Mutational analysis of a nanobody interface with a SchA/CurD-like protein

The target was a SchA/CurD-like domain-containing protein from Actinomycetes: MIQRYAVTFRVRPGTEEAVAELLATYDSPNLRVDDDTRLVSTSVFMHGTTIVRMLEIEGDLIKVMRHLSQEPTIQHVETELHKYLVEEDKRDMSDPEGARKFFAKAMMRTVVTRWSPDDVRVAAANGAAQ

The starting binder was a nanobody, numbered sequentially along its chain: EVQLVESGGGLVQPGGSLTLSCAASGFPFQYQIMAWYRQAPGKKRELVAGIRSSGATDYMDSVKGRFTISRDNAKNSVYLQMNSLRAEDTAVYYCARLRSSSNIAYAPVSSWGQGTLVTVSS

This is the structural model for those sequences.
């Protein structure tokens, strides 16, 4: 079953292009966490100073978040991104739980998901491949 | 300012070897994907090899087992060791910095070097 999550946060005015460059150029993490859990996709959207990151996963979100937090490129991006965040969206960089708390605060409520009946990813995930 | 400066090209006989080097500056080299491309006369520029920030590598089929891409993050450098060279390896070789992608073969290029010529000739 593919699960979708989105987080949102804001950056200071005037930093938009630097943030877009940062988010677009770091190397992708390993998308496979284990036999049951993987990151299917990630997308980053920007409108003005507002950023939305969408994740599609199979398996356990906590395993995905733990996996990503251990990736050196993700650690670098989070450290650099912190410099651009508006004050109310900053996290405590000295707190080992800082990334988890940031994610929990930034999590968007899912209002609705609609699937195309012809989408092979949905058909396979729901056991409708026949 | 992003700079990629290739060196090490030259003339070599078939079966010979060359090492290409690319010195990079102006970006956080250790967190980004680097690659070598090549362009033979009259052909499209094509990916030869890529290396992720983790050190994981990918190669085009015709160079697997003969070419090795590597990186030295302390020197902000990427290398291409080319062994068992063939006439069809003759091309201008370009160092490239890639944008983020889960598949190196489809990663957009954000910066190119000026190229270094490799000629394999009997």
């Amino acid at each position: 079953m593919i699960q979708r999550y989105a987080v949102t946060f804001r950056v200071r005015p005037g930093t938009e292009e630097a943030v877009a460059e940062l988010l677009a150029t770091y190397d992708s993490p390993n998308l496979r966490v284990d036999d049951d859990t993987r990151l299917v996709s990630t997308s980053v959207f920007m409108h003005g100073t507002t950023i939305v990151r969408m994740l599609e996963i199979e398996g356990d979100l906590i395993k995905v978040m733990r996996h990503l937090s251990q990736e050196p490129t993700i650690q670098h991006v989070e450290t650099e991104l912190h410099k651009y965040l508006v004050e109310e969206d900053k996290r405590d960089m000295s707190d080992p739980e800082g990334a988890r708390k940031f994610f929990a605060k930034a999590m968007m409520r899912t209002v609705v998901t609609r699937w195309s009946p012809d989408d092979v990813r949905v058909a396979a995930a729901n056991g409708a491949a026949q | 300012e992003v700079q990629l400066v290739e060196s090490g090209g030259g003339l070599v006989q078939p079966g010979g070897s060359l090492t290409l080097s690319c010195a990079a500056s102006g970006f956080p080299f250790q967190y980004q994907i680097m690659a070598w491309y090549r362009q033979a006369p009259g052909k499209k520029r094509e990916l030869v090899a890529g290396i992720r920030s983790s050190g994981a590598t990918d190669y085009m089929d015709s160079v697997k087992g003969r070419f090795t891409i590597s990186r030295d993050n302390a020197k902000n450098s990427v290398y291409l060791q080319m062994n068992s060279l063939r006439a069809e390896d003759t091309a201008v070789y370009y160092c490239a910095r890639l944008r983020s992608s889960s598949n190196i073969a489809y990663a957009p290029v954000s910066s190119w070097g000026q190229g270094t010529l490799v000629t394999v000739s009997s």

All structures and changes in binding described here were predicted, not measured.

The first candidate, Y31D/S102M, was predicted to bind far more loosely than the starting design, which remained the incumbent. In the binder's CDR1, Tyr31 had formed a main-chain hydrogen bond with target Asp27 and rested against the target's helical residues Pro72, Thr73 and His76. Ser102, in CDR3, had only grazed target Leu31. The variant could not be placed reliably, but exchanging an aromatic ring for a short acid near Asp27 was a plausible cause of the loss.

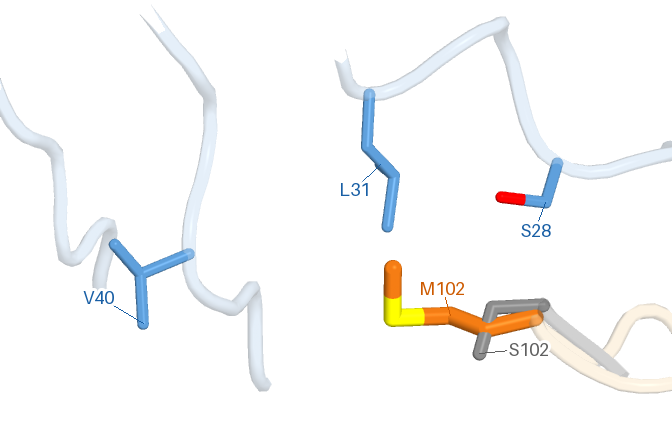
S102M is overlaid on the earlier pose, with the old side chain gray, the new one orange and target Ser28, Leu31 and Val40 blue. The close-ups each come from a single predicted structure, whose polar contacts are dashed; only those that persist from model to model count as bonds in the text.

The computed effect of R52S/S102R was strongly unfavorable for binding. Binder Arg52, in CDR2, had lain against Asp27 in a target loop and formed a salt bridge with it. Serine has neither the charge nor the reach to do the same. No dependable pose emerged, however, and a contribution from the new binder Arg102 could not be excluded.

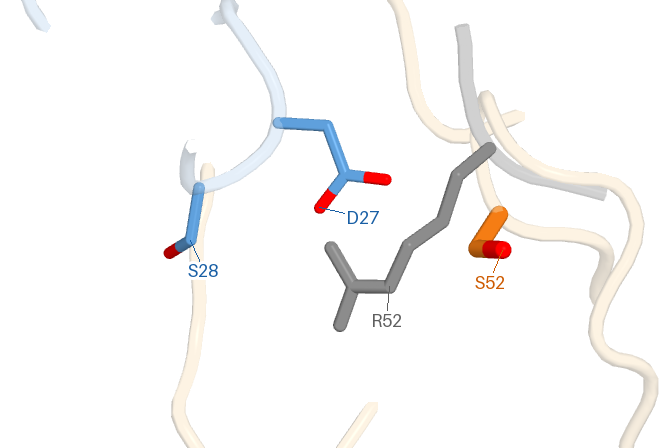
R52S is shown with target Asp27 and Ser28.

For R97G/L98S, the prediction was reduced binding. In the binder's CDR3, Arg97 had formed a salt bridge with Glu21 on a target helix, while Leu98 had scarcely reached target Thr25. Glycine removed the charge needed for that pairing and may also have made the loop more flexible, although the variant's placement was too uncertain to confirm either explanation.

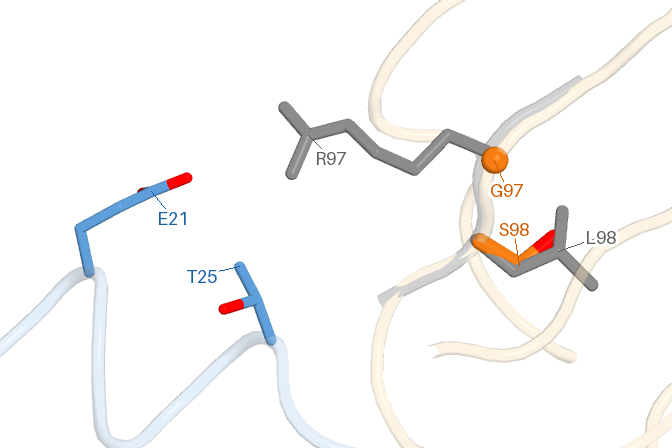
R97G/L98S is shown with target Glu21 and Thr25.

The S100A/P108R/S110A variant was expected to bind more avidly than the incumbent and replaced it. Binder Ala100 kept the main-chain hydrogen bond with target Ala24 but gave up the serine's bond to the backbone of target Tyr26. Further along CDR3, Arg108 made no lasting target contact, like the proline before it, and Ala110 came into marginal contact with target Thr25. These contacts did not explain the gain.

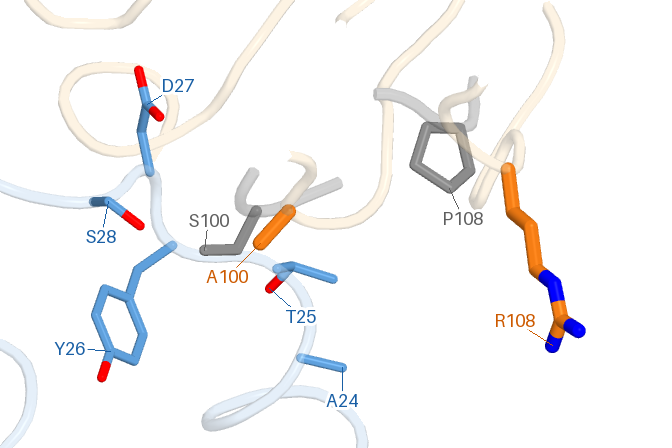
S100A/P108R is shown with the target stretch from Ala24 to Ser28.

In the Y31Q/S53R variant, the modelled interaction was greatly weakened, and no reliable complex was obtained. Binder Ser53, in CDR2, had fitted closely against target Asp27, hydrogen bonding to it through both backbone and side chain. Arginine may have been too bulky for that space despite its complementary charge. Y31Q also removed the ring that had covered target Pro72, Thr73 and His76, so either mutation could have been responsible.

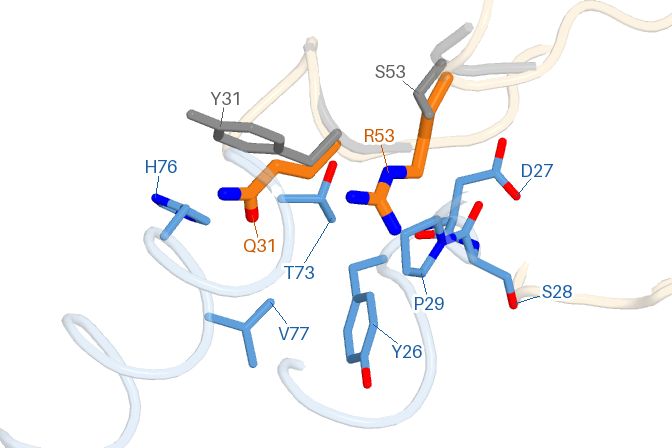
Y31Q/S53R is overlaid on the earlier pose, with target residues including Asp27, Thr73 and His76.

With Q32M/R99E, predicted affinity roughly matched that of the incumbent, which was retained. Binder Gln32 had touched and hydrogen bonded to target Thr25, whereas methionine lay against both Thr25 and Tyr26 without that bond. The charge reversal at binder position 99 exchanged a salt bridge to target Glu21 for packing against target Ala24. Either the lost polar contacts mattered little or the new packing offset them.

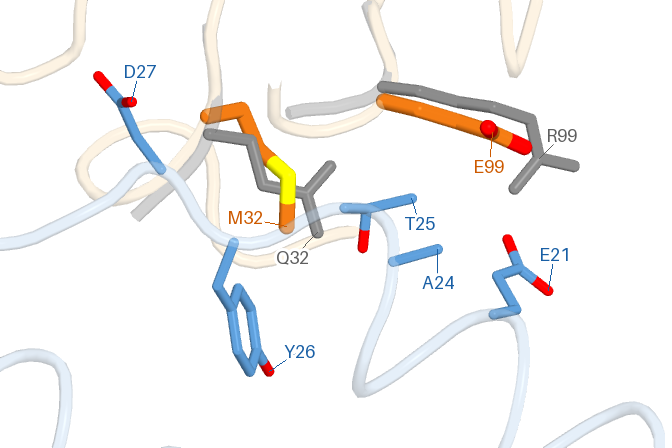
Q32M/R99E is shown with target Glu21, Ala24, Thr25 and Tyr26.

The P28A/Q32N/D58K candidate was predicted to bind more tightly and became the incumbent. Binder Asn32, a methylene shorter than glutamine, stayed against target Thr25 and now hydrogen bonded to its backbone. Binder Ala28 touched target His76 as proline had, and position 58 had no persistent target contact before or after. Elsewhere, binder Arg97 gained a hydrogen bond to target Thr25, while binder Arg99 lost its salt bridge to target Glu21. The rearrangement around Thr25 may have helped, but no single mutation could be credited.

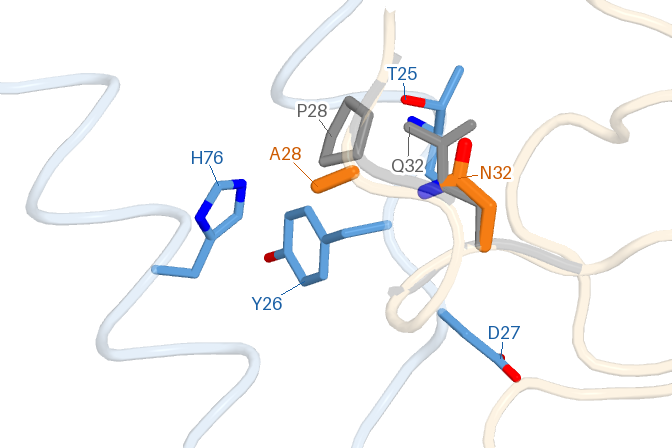
P28A/Q32N is shown with target Thr25, Tyr26, Asp27 and His76.

The effect of R52H/R99E was computed to be unfavorable for binding. Binder His52 still lay against target Asp27 but offered a hydrogen bond in place of the salt bridge. Binder Glu99 settled against target Ala24, where arginine had only brushed Ala24 and Thr25. Binder Tyr31 also lost contact with target Pro72, and binder Arg97 its hydrogen bond to target Thr25. Because R99E had been tolerated alongside Q32M, the likelier cause was the mostly uncharged histidine facing an acid.

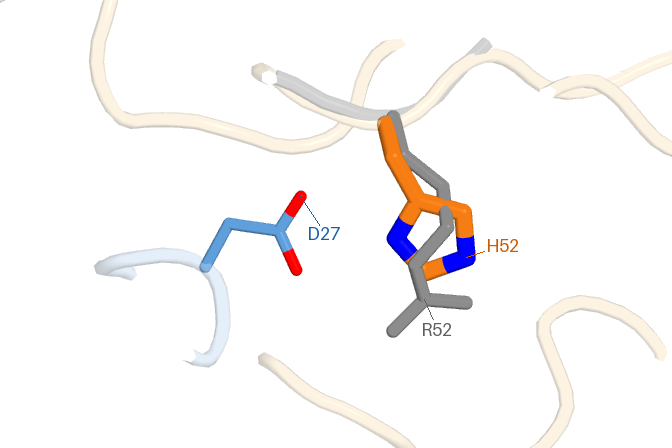
R52H is shown with target Asp27.

For F29V/N32Y, the prediction was enhanced binding, and both mutations were carried forward. Whereas binder Asn32 had engaged only target Thr25, tyrosine extended across Thr25, Tyr26 and His76 and hydrogen bonded to the histidine. The gain came despite the loss of the hydrogen bonds from binder positions 32 and 97 to Thr25, against which Arg97 now packed, and of the contact between binder Ala28 and His76. A ring spanning separate parts of the target was the apparent benefit. Neither residue at binder position 29 held a target contact, although an indirect effect on CDR1 remained possible.

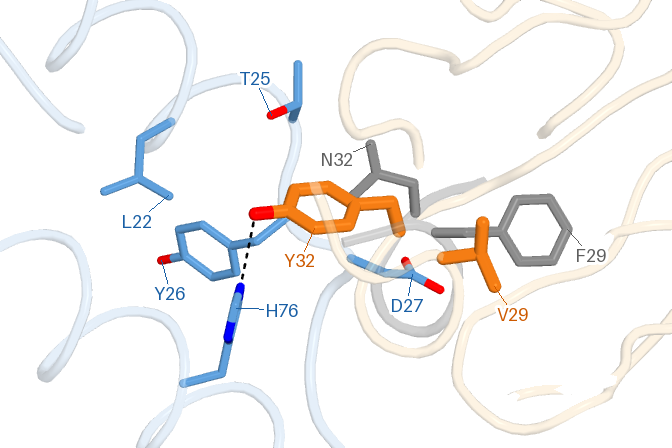
F29V/N32Y is shown with target Leu22, Thr25, Tyr26, Asp27 and His76.

In the Y32R/I33W variant, the predicted interaction was severely weakened. Arginine replaced the binder ring that had spanned target Thr25, Tyr26 and His76 with a flexible, charged chain. Tryptophan added considerable bulk where binder Ile33 had sat against target Asp27. Lost aromatic packing and crowding were both plausible, but there was no trustworthy pose in which to examine them.

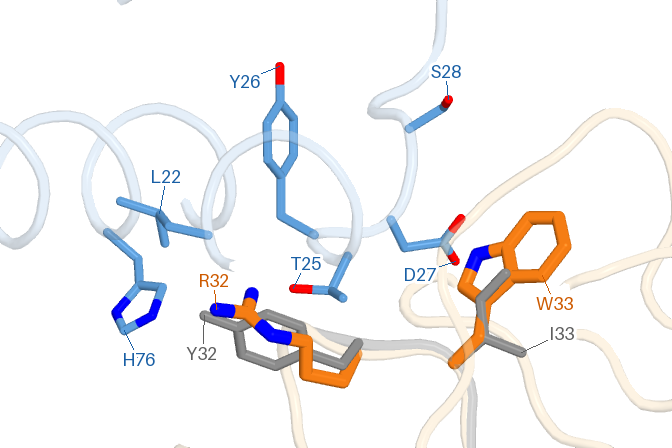
Y32R/I33W is overlaid on the earlier pose, with target residues including Thr25, Tyr26, Asp27 and His76.

With A28P/A110N, computed affinity increased, and this candidate became the incumbent. Restoring proline at binder position 28 recovered packing against target His76, which alanine had ceased to provide. In CDR3, Ala110 had only skimmed target Glu21 and Thr25, whereas asparagine packed against both and hydrogen bonded to Glu21, its amide being a suitable donor for a carboxylate. Either mutation, or both, could have supplied the improvement.

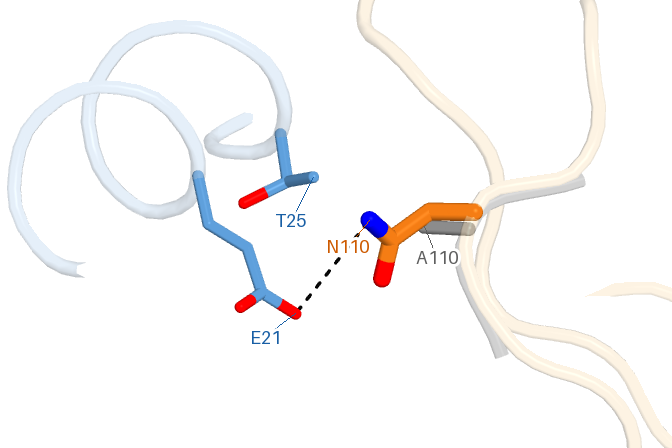
A110N is shown with target Glu21 and Thr25.

The Y32Q/I33N/R97Q candidate was modelled as binding much more loosely than the incumbent. Binder Gln32 touched and hydrogen bonded to target Thr25 but lacked the tyrosine's contacts with Tyr26 and His76. Binder Gln97 lost the salt bridge to target Glu21 and hardly reached Thr25. Binder Asn33 stayed against target Asp27 and added a hydrogen bond, so a new polar contact was evidently insufficient in a design that had surrendered both a ring and a charge pair.

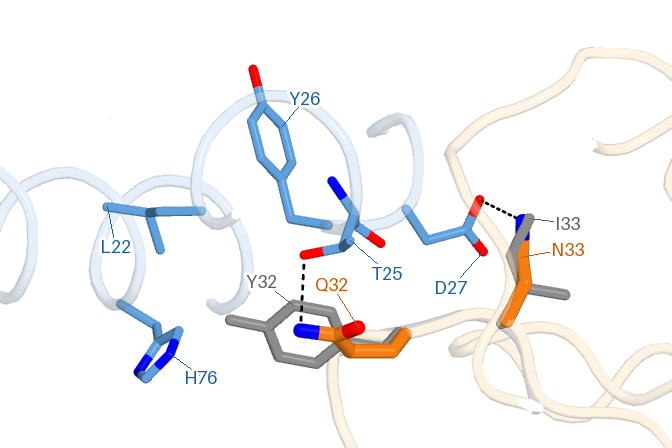
Y32Q/I33N is shown with target Leu22, Thr25, Tyr26, Asp27 and His76.

The predicted effect of P28T/Y31S was highly unfavorable for binding. Binder Ser31 preserved the main-chain hydrogen bond with target Asp27 and still met Thr73 and His76, but it no longer reached Pro72. Binder Thr28 made only glancing contact with target His76, where proline had packed. The survival of the backbone bond suggested that the loss lay in side-chain coverage of this target helix.

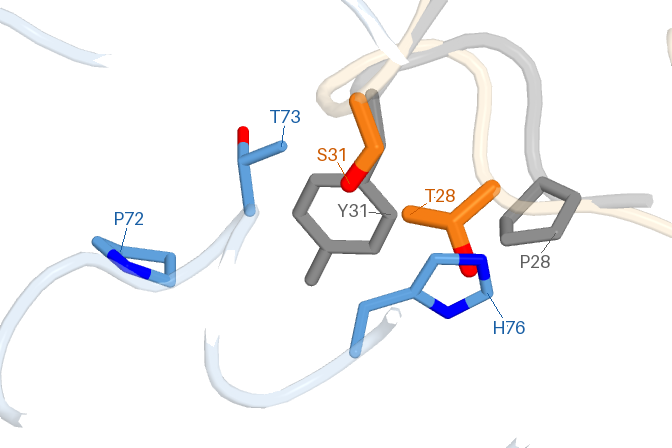
P28T/Y31S is shown with target Pro72, Thr73 and His76.

For P28A/Y31S, the prediction was sharply reduced binding. Binder Ser31 again kept its backbone bond and lost target Pro72, while binder Ala28 scarcely met target His76. In addition, binder Tyr32 lost both its packing and its hydrogen bond with His76, and binder Arg97 no longer rested on target Thr25. Since earlier incumbents had carried Ala28, and both Ser31 candidates fared poorly, removal of the Tyr31 ring was the more probable cause.

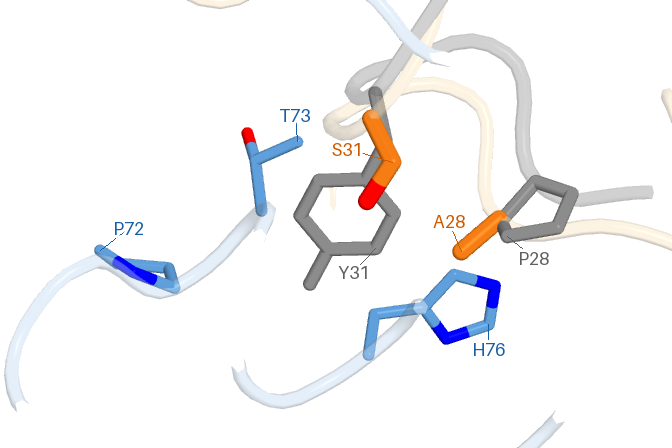
P28A/Y31S is shown with target Pro72, Thr73 and His76.

The Y32F/A100T variant was expected to bind less avidly than the incumbent. Binder Phe32 maintained the packing against target Thr25, Tyr26 and His76 but, lacking a hydroxyl, lost the hydrogen bond to His76. Binder Thr100 kept the main-chain bond with target Ala24 and added both packing there and a hydrogen bond to the backbone of target Tyr26. The result suggested a role for the tyrosine hydroxyl, although threonine may have carried a cost of its own, since an earlier gain had accompanied the removal of serine from the same position.

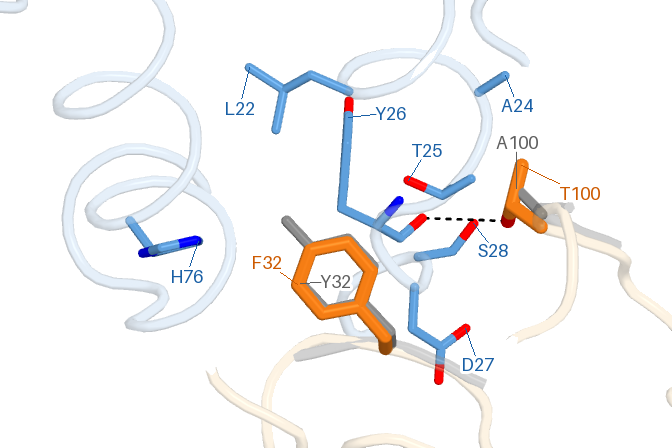
Y32F/A100T is shown with target residues including Ala24, Thr25, Tyr26 and His76.

In the Y31Q/I33K variant, the computed interaction was greatly weakened, and the binder could not be positioned with confidence. Glutamine again removed the ring that had lain on target Pro72, Thr73 and His76, while lysine replaced the branched, nonpolar binder Ile33 beside target Asp27. Any attraction between lysine and that acid did not rescue the pair of mutations.

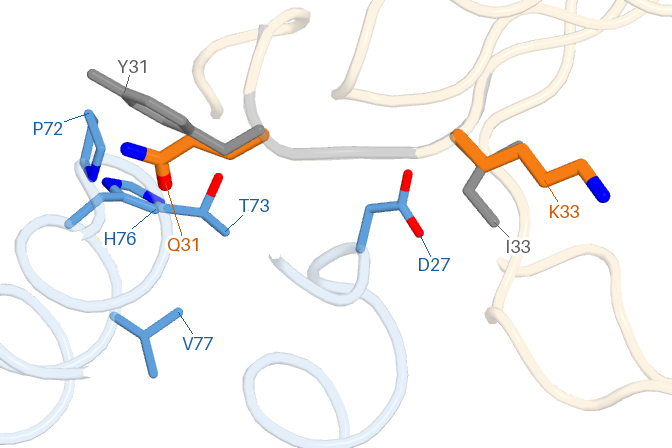
Y31Q/I33K is overlaid on the earlier pose, with target Asp27, Pro72, Thr73, His76 and Val77.

The best design overall carried F29V/Q32Y/D58K/S100A/P108R/S110N relative to the start and was predicted to bind far better, with a confidently modelled interface. Its sequence was: EVQLVESGGGLVQPGGSLTLSCAASGFPVQYYIMAWYRQAPGKKRELVAGIRSSGATKYMDSVKGRFTISRDNAKNSVYLQMNSLRAEDTAVYYCARLRASSNIAYARVNSWGQGTLVTVSS

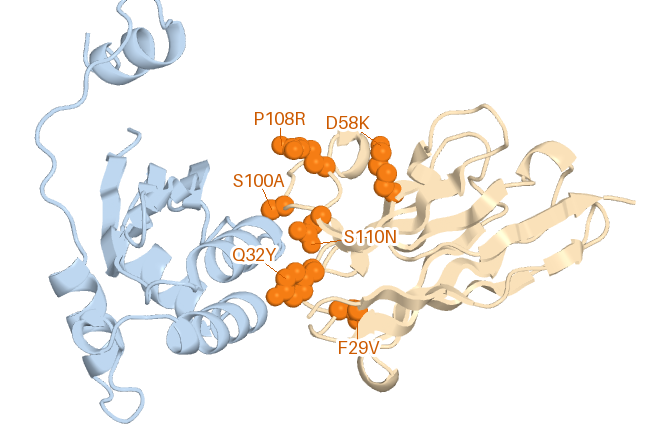
The final complex is shown with the target pale blue, the binder pale orange and the side chains that differ from the start as orange spheres.

Taken together, the predictions favored a binder that covered the target surface around His76 with rings. Binder Tyr31 lay across target Pro72, Thr73 and His76, binder Pro28 adjoined His76, and binder Tyr32 linked that histidine to target Thr25 and Tyr26, apparently helped by its hydroxyl. Target Asp27 was best served by the binder's positively charged Arg52, small polar Ser53 and aliphatic Ile33, together with the backbone of Tyr31. Target Glu21 was paired with the charge of binder Arg97 and the amide of Asn110, while alanine sufficed at binder position 100 for the backbone bond to target Ala24.

The predictions disfavored smaller polar or acidic residues in place of binder Tyr31, replacement of Tyr32, loss of arginine at positions 52 or 97, and long or bulky side chains at positions 33 or 53. The salt bridge from binder Arg99 appeared dispensable, and extra hydrogen bonds did not ensure a gain. Because every candidate combined mutations, these preferences remained inferences, best supported where several candidates agreed, as they did for Tyr31.